Target, an LTD domain-containing protein from Streptosporangiaceae (possibly a single domain of it): MFSRLLASAVVTSAVLVPFAQPAAAAAPSVQITRIYYDSPGTDTRSNTVINREYVTIKNTNRVNINIGGWVLVDRSNHRYVFRAGQIIGAGKSLTIRTGKGTNTSTTLYQGRGWYVWNNDKDTAYLRKSNGALADYCSYNSTRTSYKNC

Starting antibody Fv, heavy and light variable domains: VH: EVQLQESGPSLVKPSQTLSLTCSVTGDSITSDWWSWIRKFPGNKLEYMGYIRSRRKSFYHPSLKSRISITRDTSKNQYYLQLNSVTTEDTATYYCASKSLEVWGAGTTVTVSS VL: DIVLTQSPATLSVTPGDSVSLSCRASQSVNEYLHWYQQKSHESPRLLIKYASTLQSGIPSRFSGSGSGTDFTLSINSVETEDFGMYFCQQDTDVPFTFGGGTKLEIK

Computed backbone of the complex, before any changes:
């Protein structure tokens, strides 16, 4: 129901009347690859349990990308802003966990003491610093605790 | 856009149960966090709790033994029940969503003999 | 619980004055601090989300700053429509909490 797959429309050029081929819809250069949104039971204040919630993003480009000022946000407007100067290396992934922790080269922390992701239906949006949508991924299931995007 | 409207009694006697309804239009109640907030005389605001999917709720610790927040997805409504009220529960009650960006108009409830 | 302490409790000003309202958190709330206005007989109205993000439809004379524990709401050139209560609110940790409010009133 949600897709970030390429939509391609290719039109071949005629010899006497050149026309531009429509650009194929490219996969996002930074993609949301997984949302881990729930485990069963009541919500607890345990930082370990809160940190089971996460979103993973991947740089599918061949160059490093500065994502400082980019925003990860859900449908309920819970926002995380990537720190100035944050790099996601070519082909590398970052995991953004909801709870508290010390950032590493692969894991970032929102620093919250409570949950963000709705347990049955939500959408993660990744927006560039200028507000442009880089990717999104939606889930609508109570049968699993995660979705691969 | 999302709109919220509270309904319920304006007067409740001590020791009774306060029951309020929040009617939601413009979005499905399965897609958000559905909150209750109250404002006491003297302008103190208290976040009472929320309900979200799979029967998950949060309740303010001071209310935990008396509060229940439930929902009915077929009616697109969610509810507050507050048991064993006292005069200290007199307040204006609000429902809210979208990380408290969208609020109902509020309903004033007086607890009095 | 995270306590939000707002000061001053009351601020009496003449329209045209510029003012600053303070909110201090008992522990870091990072950027997860929000500002609301509430006029008599109205619901709270979100002004500033995440310390400094001005909400759509809110006049540009409102601005917010701060992070961690110290936050400020500023109003440049107060207008008569601005009088009322102002609350800060955090949603970093449960229970989510509000400050005690600052009343902005005409001098």
């Amino acid at each position: 129901m949600f897709s970030r797959l390429l939509a391609s429309a290719v039109v071949t050029s005629a010899v006497l009347v050149p026309f531009a081929q429509p650009a194929a819809a490219a996969a996002p250069s930074v993609q949301i690859t997984r949302i881990y949104y729930d485990s069963p039971g009541t919500d607890t204040r345990s930082n370990t349990v809160i940190n089971r919630e996460y979103v993973t993003i991947k740089n599918t480009n061949r160059v490093n990308i500065n994502i400082g000022g980019w925003v990860l946000v859900d449908r309920s407007n819970h926002r995380y802003v990537f720190r100035a100067g944050q790099i996601i290396g070519a082909g590398k992934s970052l995991t953004i966990r909801t709870g508290k922790g010390t950032n590493t080269s692969t894991t970032l922390y929102q620093g919250r003491g409570w949950y963000v992701w709705n347990n049955d239906k939500d959408t993660a949006y990744l927006r560039k610093s200028n507000g442009a949508l880089a990717d999104y991924c939606s889930y609508n299931s109570t049968r699993t605790s995660y979705k691969n995007c | 856009e999302v709109q919220l409207q509270e309904s319920g009694p304006s007067l409740v006697k001590p020791s009774q149960t306060l029951s309020l309804t929040c009617s939601v239009t413009g979005d499905s109640i399965t897609s958000d966090w559905w909150s209750w907030i109250r404002k006491f005389p003297g302008n103190k605001l208290e976040y009472m709790g929320y309900i979200r999917s799979r029967r998950k709720s949060f309740y303010h610790p001071s209310l935990k033994s008396r509060i229940s927040i439930t929902r009915d997805t077929s009616k697109n409504q969610y509810y507050l029940q507050l048991n064993s009220v006292t005069t200290e529960d007199t307040a204006t009650y609000y429902c809210a969503s979208k990380s408290l960006e969208v609020w109902g108009a509020g309903t004033t409830v007086t607890v009095s003999s | 619980d995270i306590v939000l302490t707002q000061s001053p409790a009351t601020l009496s000003v003449t329209p045209g004055d510029s003012v600053s309202l303070s909110c201090r958190a008992s522990q870091s709330v990072n950027e997860y601090l929000h500002w609301y206005q509430q006029k008599s007989h109205e619901s709270p109205r979100l002004l500033i989300k995440y310390a400094s993000t001005l909400q759509s439809g809110i006049p540009s004379r409102f601005s917010g700053s701060g992070s961690g524990t110290d936050f400020t709401l500023s109003i440049n050139s107060v207008e008569t429509e601005d009088f009322g209560m102002y609350f800060c609110q955090q949603d970093t940790d449960v229970p989510f909490t509000f400050g005690g409010g600052t009343k902005l009133e005409i001098k």

Numbering is sequential along each chain and follows no antibody scheme. The site consists mostly of loops. It centres on target residues Q110 to K121, an aromatic stretch with polar ends, flanked by target S76 to V81 and the loop around target D38. All structures and binding effects are evaluated in silico, not measured. Each variant is compared with the template, the best design at that point.

## Variant 1: light D93T

Following light D93T, the binder is predicted to bind far less tightly. In CDR-L3, the aspartate forms a salt bridge with target K100 and a hydrogen bond to the backbone of target G113. The variant cannot be placed reliably, but threonine is neutral, so losing the charge pair is a plausible cause.

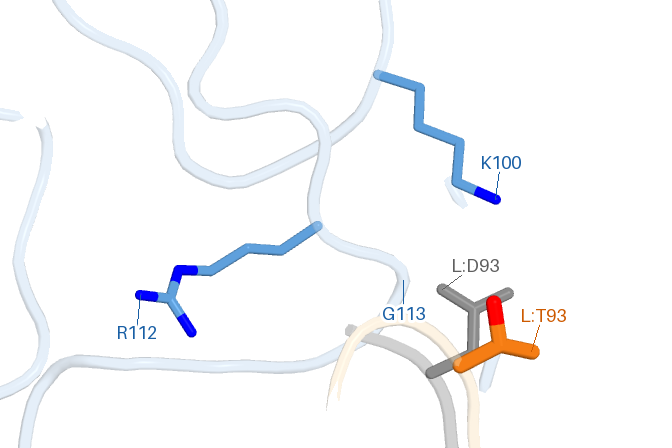
Light D93T overlaid on the template pose, with the old side chain gray, the new one orange and target K100, R112 and G113 blue. Here and below, any dashes link polar atoms that lie close in one sampled model; some don't hold up in repeat predictions, and the text doesn't count them.

## Variant 2: light Y32N

Light Y32N is likely a large setback. This CDR-L1 tyrosine hydrogen-bonds to the backbone of target Q110 and rests against target R112. Asparagine probably lacks the reach and flat surface to do both, and no dependable pose emerges.

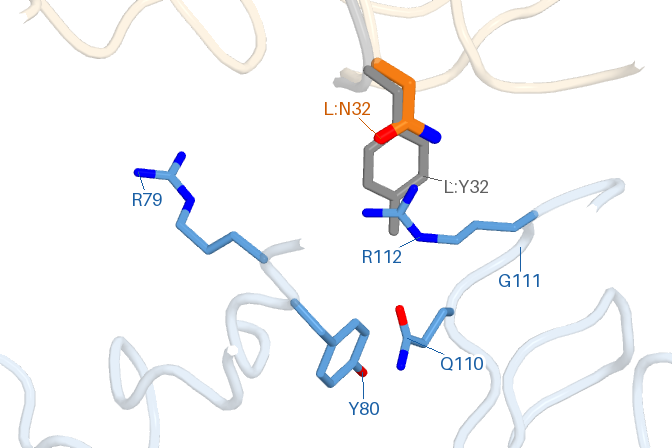
Light Y32N overlaid on the template pose, near target Q110, G111 and R112.

## Variant 3: heavy S53T

Heavy S53T sharply reduces predicted binding. The CDR-H2 serine lies against target N119, whereas threonine meets target D120. Heavy W33 switches its hydrogen bond from target V116 to target N118, and heavy D32 and heavy Y50 lose bonds. The branched side chain may disturb how the loop sits.

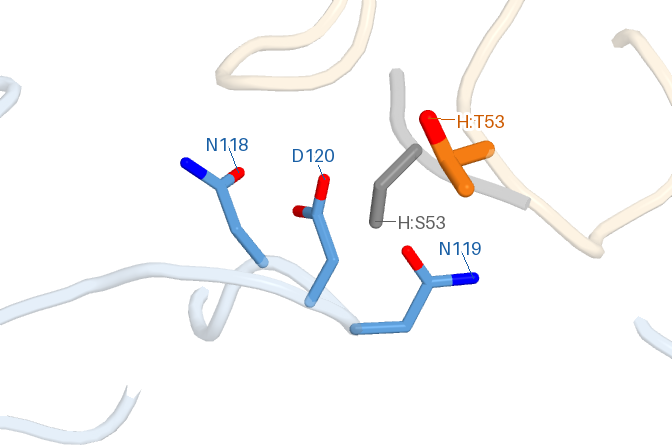
Heavy S53T beside target N118, N119 and D120.

## Variant 4: light T92L

The computed outcome for light T92L, relative to the template, is a loss. Both residues make the same main-chain hydrogen bond from CDR-L3 to the backbone of target G113. Heavy-chain contacts are both gained and lost, and the local contact does not explain the result.

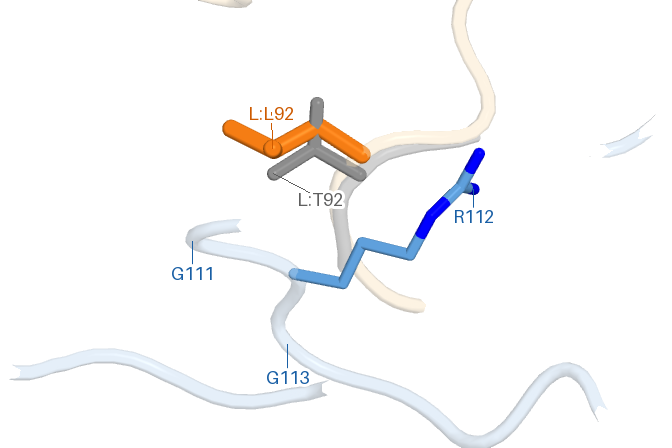
Light T92L beside target G111, R112 and G113.

## Variant 5: heavy R52M

Heavy R52M, modelled against the target, gives a gain in affinity. The CDR-H2 arginine pairs with target D43, touches target Y115 and bonds to the backbone of target W117. Methionine gives these up and settles against target N118. The backbones of heavy S53 and heavy R54 now bond to target N119, and heavy W33 trades contact with target W114 for target W117.

A smaller, neutral side chain may let this very basic loop seat itself better, outweighing the lost salt bridge. The variant becomes the template.

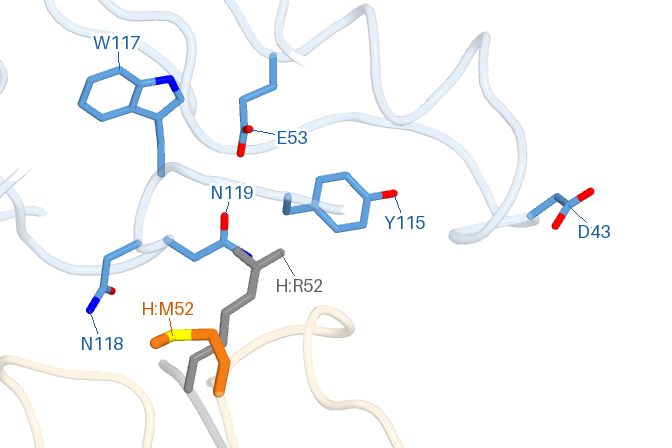
Heavy R52M among target D43, Y115, W117, N118 and N119.

## Variant 6: light Y32E

For light Y32E, predicted binding deteriorates severely. The template's tyrosine lies across target Q110 and R112, while the variant has no reliable placement. Glutamate could in principle pair with that arginine, but charge apparently cannot substitute for the ring and its hydroxyl.

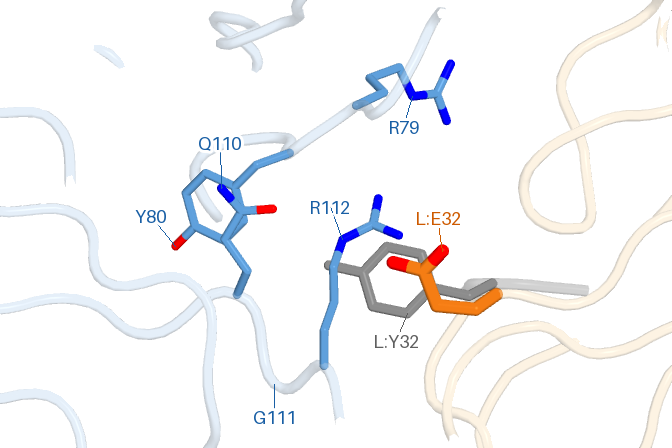
Light Y32E overlaid on the template pose, near target R79, Q110 and R112.

## Variant 7: heavy S53N

Following heavy S53N, the binder is expected to bind about as tightly as the template. Serine now bonds to target D120 and, through its backbone, to target N119; asparagine only grazes them. These bonds therefore seem dispensable. The contrast with threonine could reflect branching next to the backbone, although the templates differ. Serine is retained.

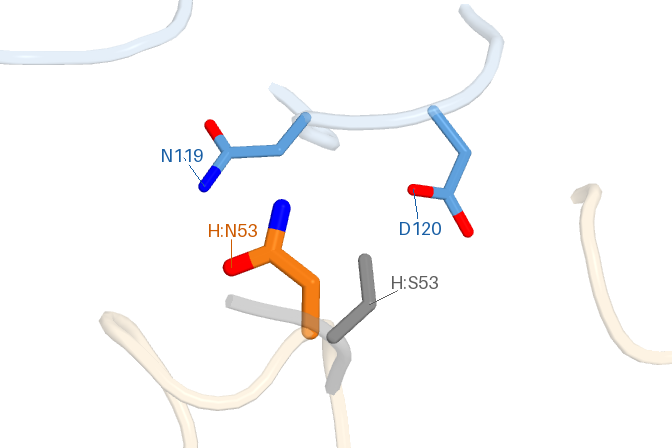
Heavy S53N beside target N119 and D120.

## Variant 8: light Y32G

Light Y32G is likely a major setback. Glycine removes the side chain that covers target Q110 and R112, and the pose becomes uncertain. As with asparagine and glutamate, the missing tyrosine contacts are the simplest explanation.

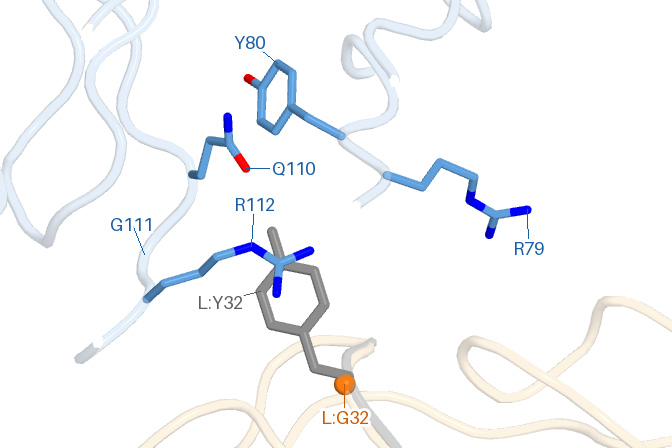
Light Y32G overlaid on the template pose, near target Q110, G111 and R112.

## Variant 9: light V94L

Light V94L reduces modelled binding. Both side chains touch target W114 from CDR-L3, but the variant lacks valine's main-chain hydrogen bond to target R45. Heavy Y50 also loses its bond to target W114, and heavy R54 its salt bridge with target D38. The longer side chain may displace its neighbours around the tryptophan.

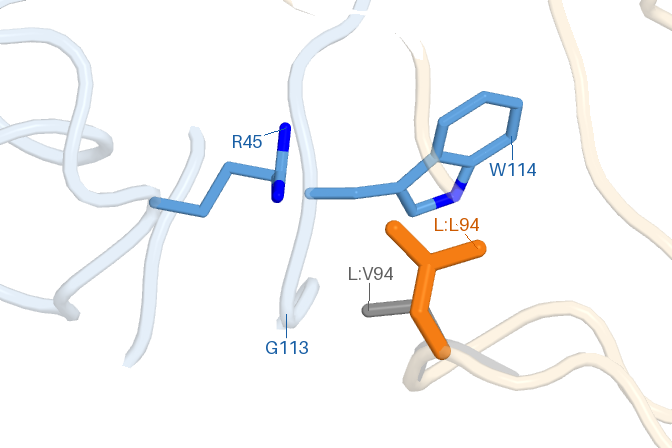
Light V94L beside target R45, G113 and W114.

## Variant 10: heavy R54P

Against the template, the predicted outcome for heavy R54P is a loss. This CDR-H2 arginine forms salt bridges with target D38 and D120, bonds to target N119 and leans on target T142. Proline keeps no stable contact, probably because it has neither the charge nor the reach.

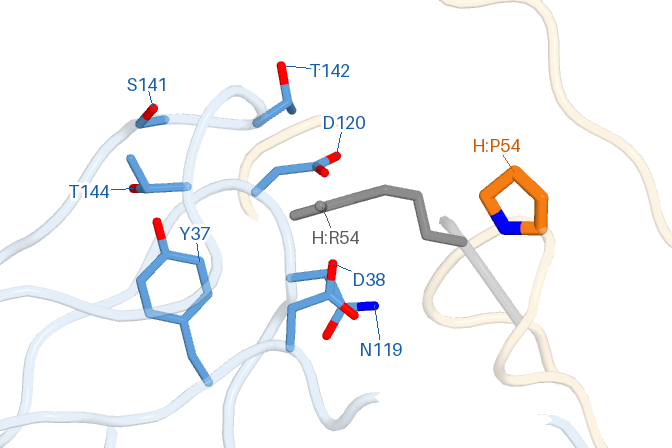
Heavy R54P among target D38, N119, D120 and T142.

## Variant 11: heavy R54N

Heavy R54N, modelled against the target, shows a loss in affinity. Asparagine sustains none of the arginine's contacts, and heavy R55 loses its own salt bridge with target D38. Since an ordinary polar residue also falls short, the absence of arginine explains both variants better than proline's rigidity does.

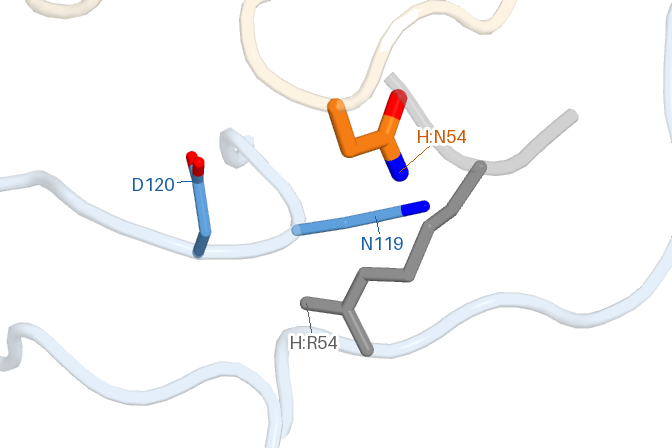
Heavy R54N near target N119 and D120, with the template overlaid on the new pose.

## Variant 12: heavy K56L

For heavy K56L, binding is expected to deteriorate. The CDR-H2 lysine pairs with target E53 and bonds to target N119 and the backbones of target Y37 and W117, while lying along target Y115. Leucine touches target D43 and Y115 but offers no polar group, suggesting that nonpolar contact alone is insufficient.

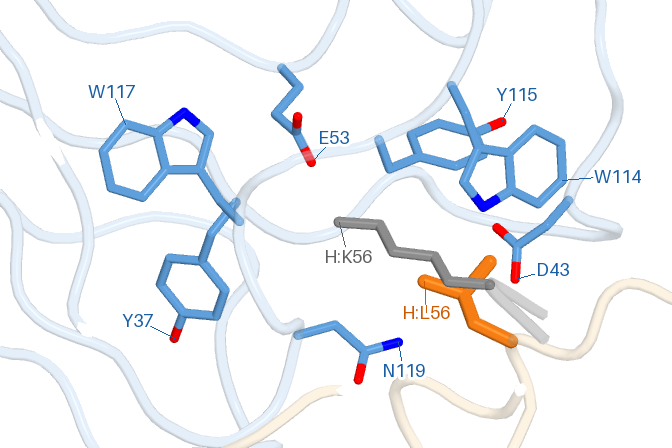
Heavy K56L among target Y37, D43, E53, Y115, W117 and N119.

## Variant 13: heavy F58L

Following heavy F58L, the binder is predicted to bind more tightly. Leucine preserves the contact that this CDR-H2 phenylalanine makes with target W114. Elsewhere, heavy W33 leaves target H78, Y115 and V116 to bond with target D120, and the backbone of heavy T30 reaches target K121. The smaller side chain may permit this rearrangement, although the local contact alone does not explain the gain. The variant, which also carries heavy R52M, becomes the template.

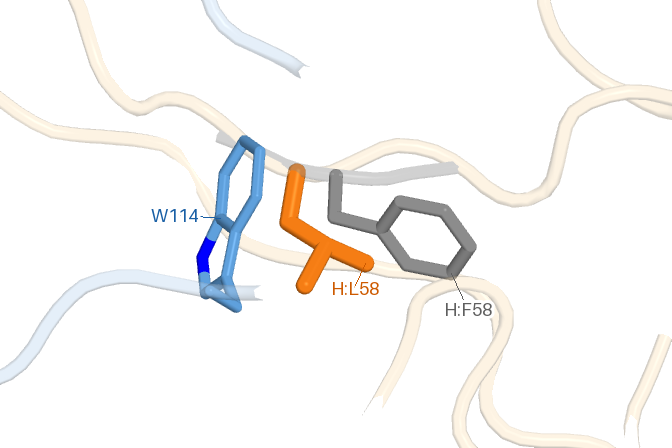
Heavy F58L beside target W114.

## Variant 14: light Y32N

On the updated template, light Y32N is likely a large setback again. Tyrosine still engages target Q110 and R112, and asparagine still yields no trustworthy pose. The heavy-chain changes do not appear to relieve the dependence on this ring.

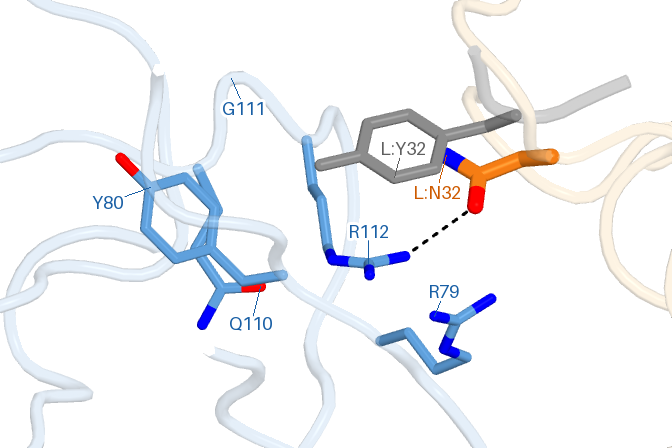
Light Y32N near target R79, Y80, Q110 and R112.

## Variant 15: light N30L

Light N30L lowers computed binding. The CDR-L1 asparagine hydrogen-bonds to the backbone of target G111, which leucine can only touch. Heavy W33 also returns to its earlier partners, and heavy T30 releases target K121, so the cost may extend beyond the local bond.

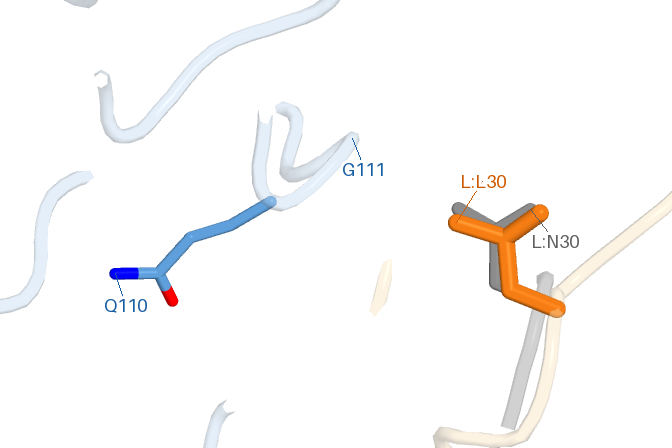
Light N30L beside target Q110 and G111.

## Variant 16: heavy K98S

The predicted outcome for heavy K98S, compared with the template, is a large loss. Lysine extends from CDR-H3 to bond with target N118, whereas serine merely brushes target S76 and H78. Heavy W33 and heavy T30 lose their bonds to target D120 and K121, respectively. The long side chain may help hold that arrangement together.

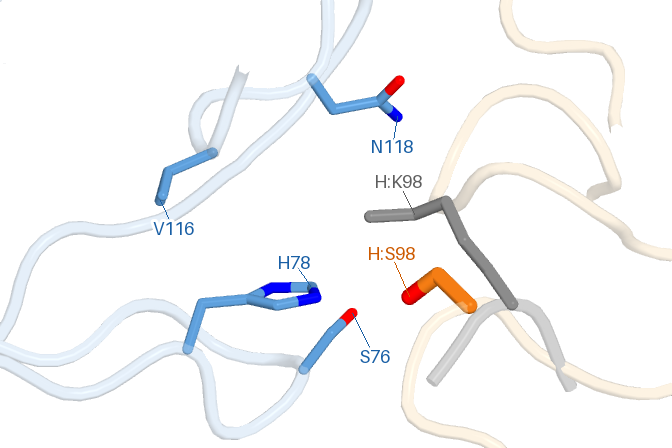
Heavy K98S among target S76, H78, V116 and N118.

## Variant 17: heavy K56S

For heavy K56S, modelled binding deteriorates sharply. The lysine's network around target E53, Y115 and N119 gives way to a glancing contact with target T42, and the pose shifts. Serine lacks both the charge and the bulk that leucine partly preserves, which may explain its larger penalty, though the templates differ.

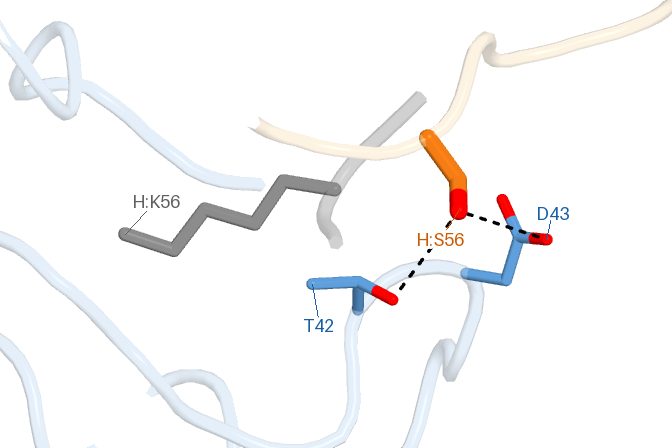
Heavy K56S near target T42 and D43, with the template overlaid on the new pose.

## Final design and target preferences

The best design carries heavy R52M and heavy F58L: VH: EVQLQESGPSLVKPSQTLSLTCSVTGDSITSDWWSWIRKFPGNKLEYMGYIMSRRKSLYHPSLKSRISITRDTSKNQYYLQLNSVTTEDTATYYCASKSLEVWGAGTTVTVSS VL: DIVLTQSPATLSVTPGDSVSLSCRASQSVNEYLHWYQQKSHESPRLLIKYASTLQSGIPSRFSGSGSGTDFTLSINSVETEDFGMYFCQQDTDVPFTFGGGTKLEIK

It is predicted to bind far better than the starting design, and its interface is modelled with confidence.

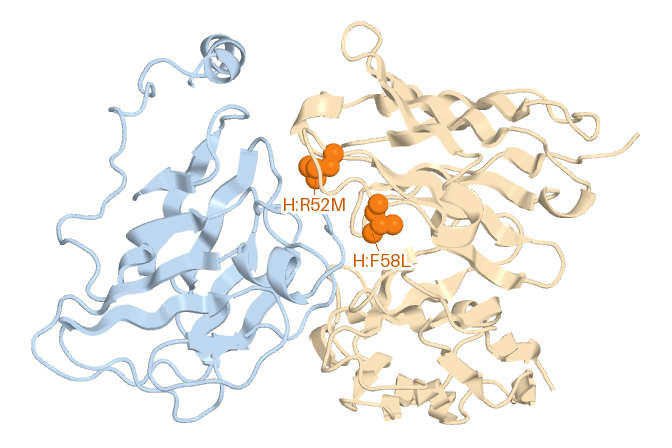
The final complex, with the target pale blue, the binder pale orange and the side chains from heavy R52M and heavy F58L as orange spheres.

The predictions favor long, basic side chains at heavy 54, facing target D38, at heavy 56, facing target E53 and nearby backbone groups, and at heavy 98, reaching target N118. Positive charge is not favored everywhere: at heavy 52, methionine outperforms a salt-bridging arginine. Around target W114, they favor the smaller of the hydrophobic residues tried, leucine at heavy 58 and valine at light 94.

On the light chain, they also favor tyrosine at 32 against target Q110 and R112, aspartate at 93 opposite target K100, and asparagine at 30 for the backbone of target G111. They argue against removing these ring, charge or hydrogen-bond contacts, against leucine at light 92, and against threonine at heavy 53, where serine or asparagine is tolerated.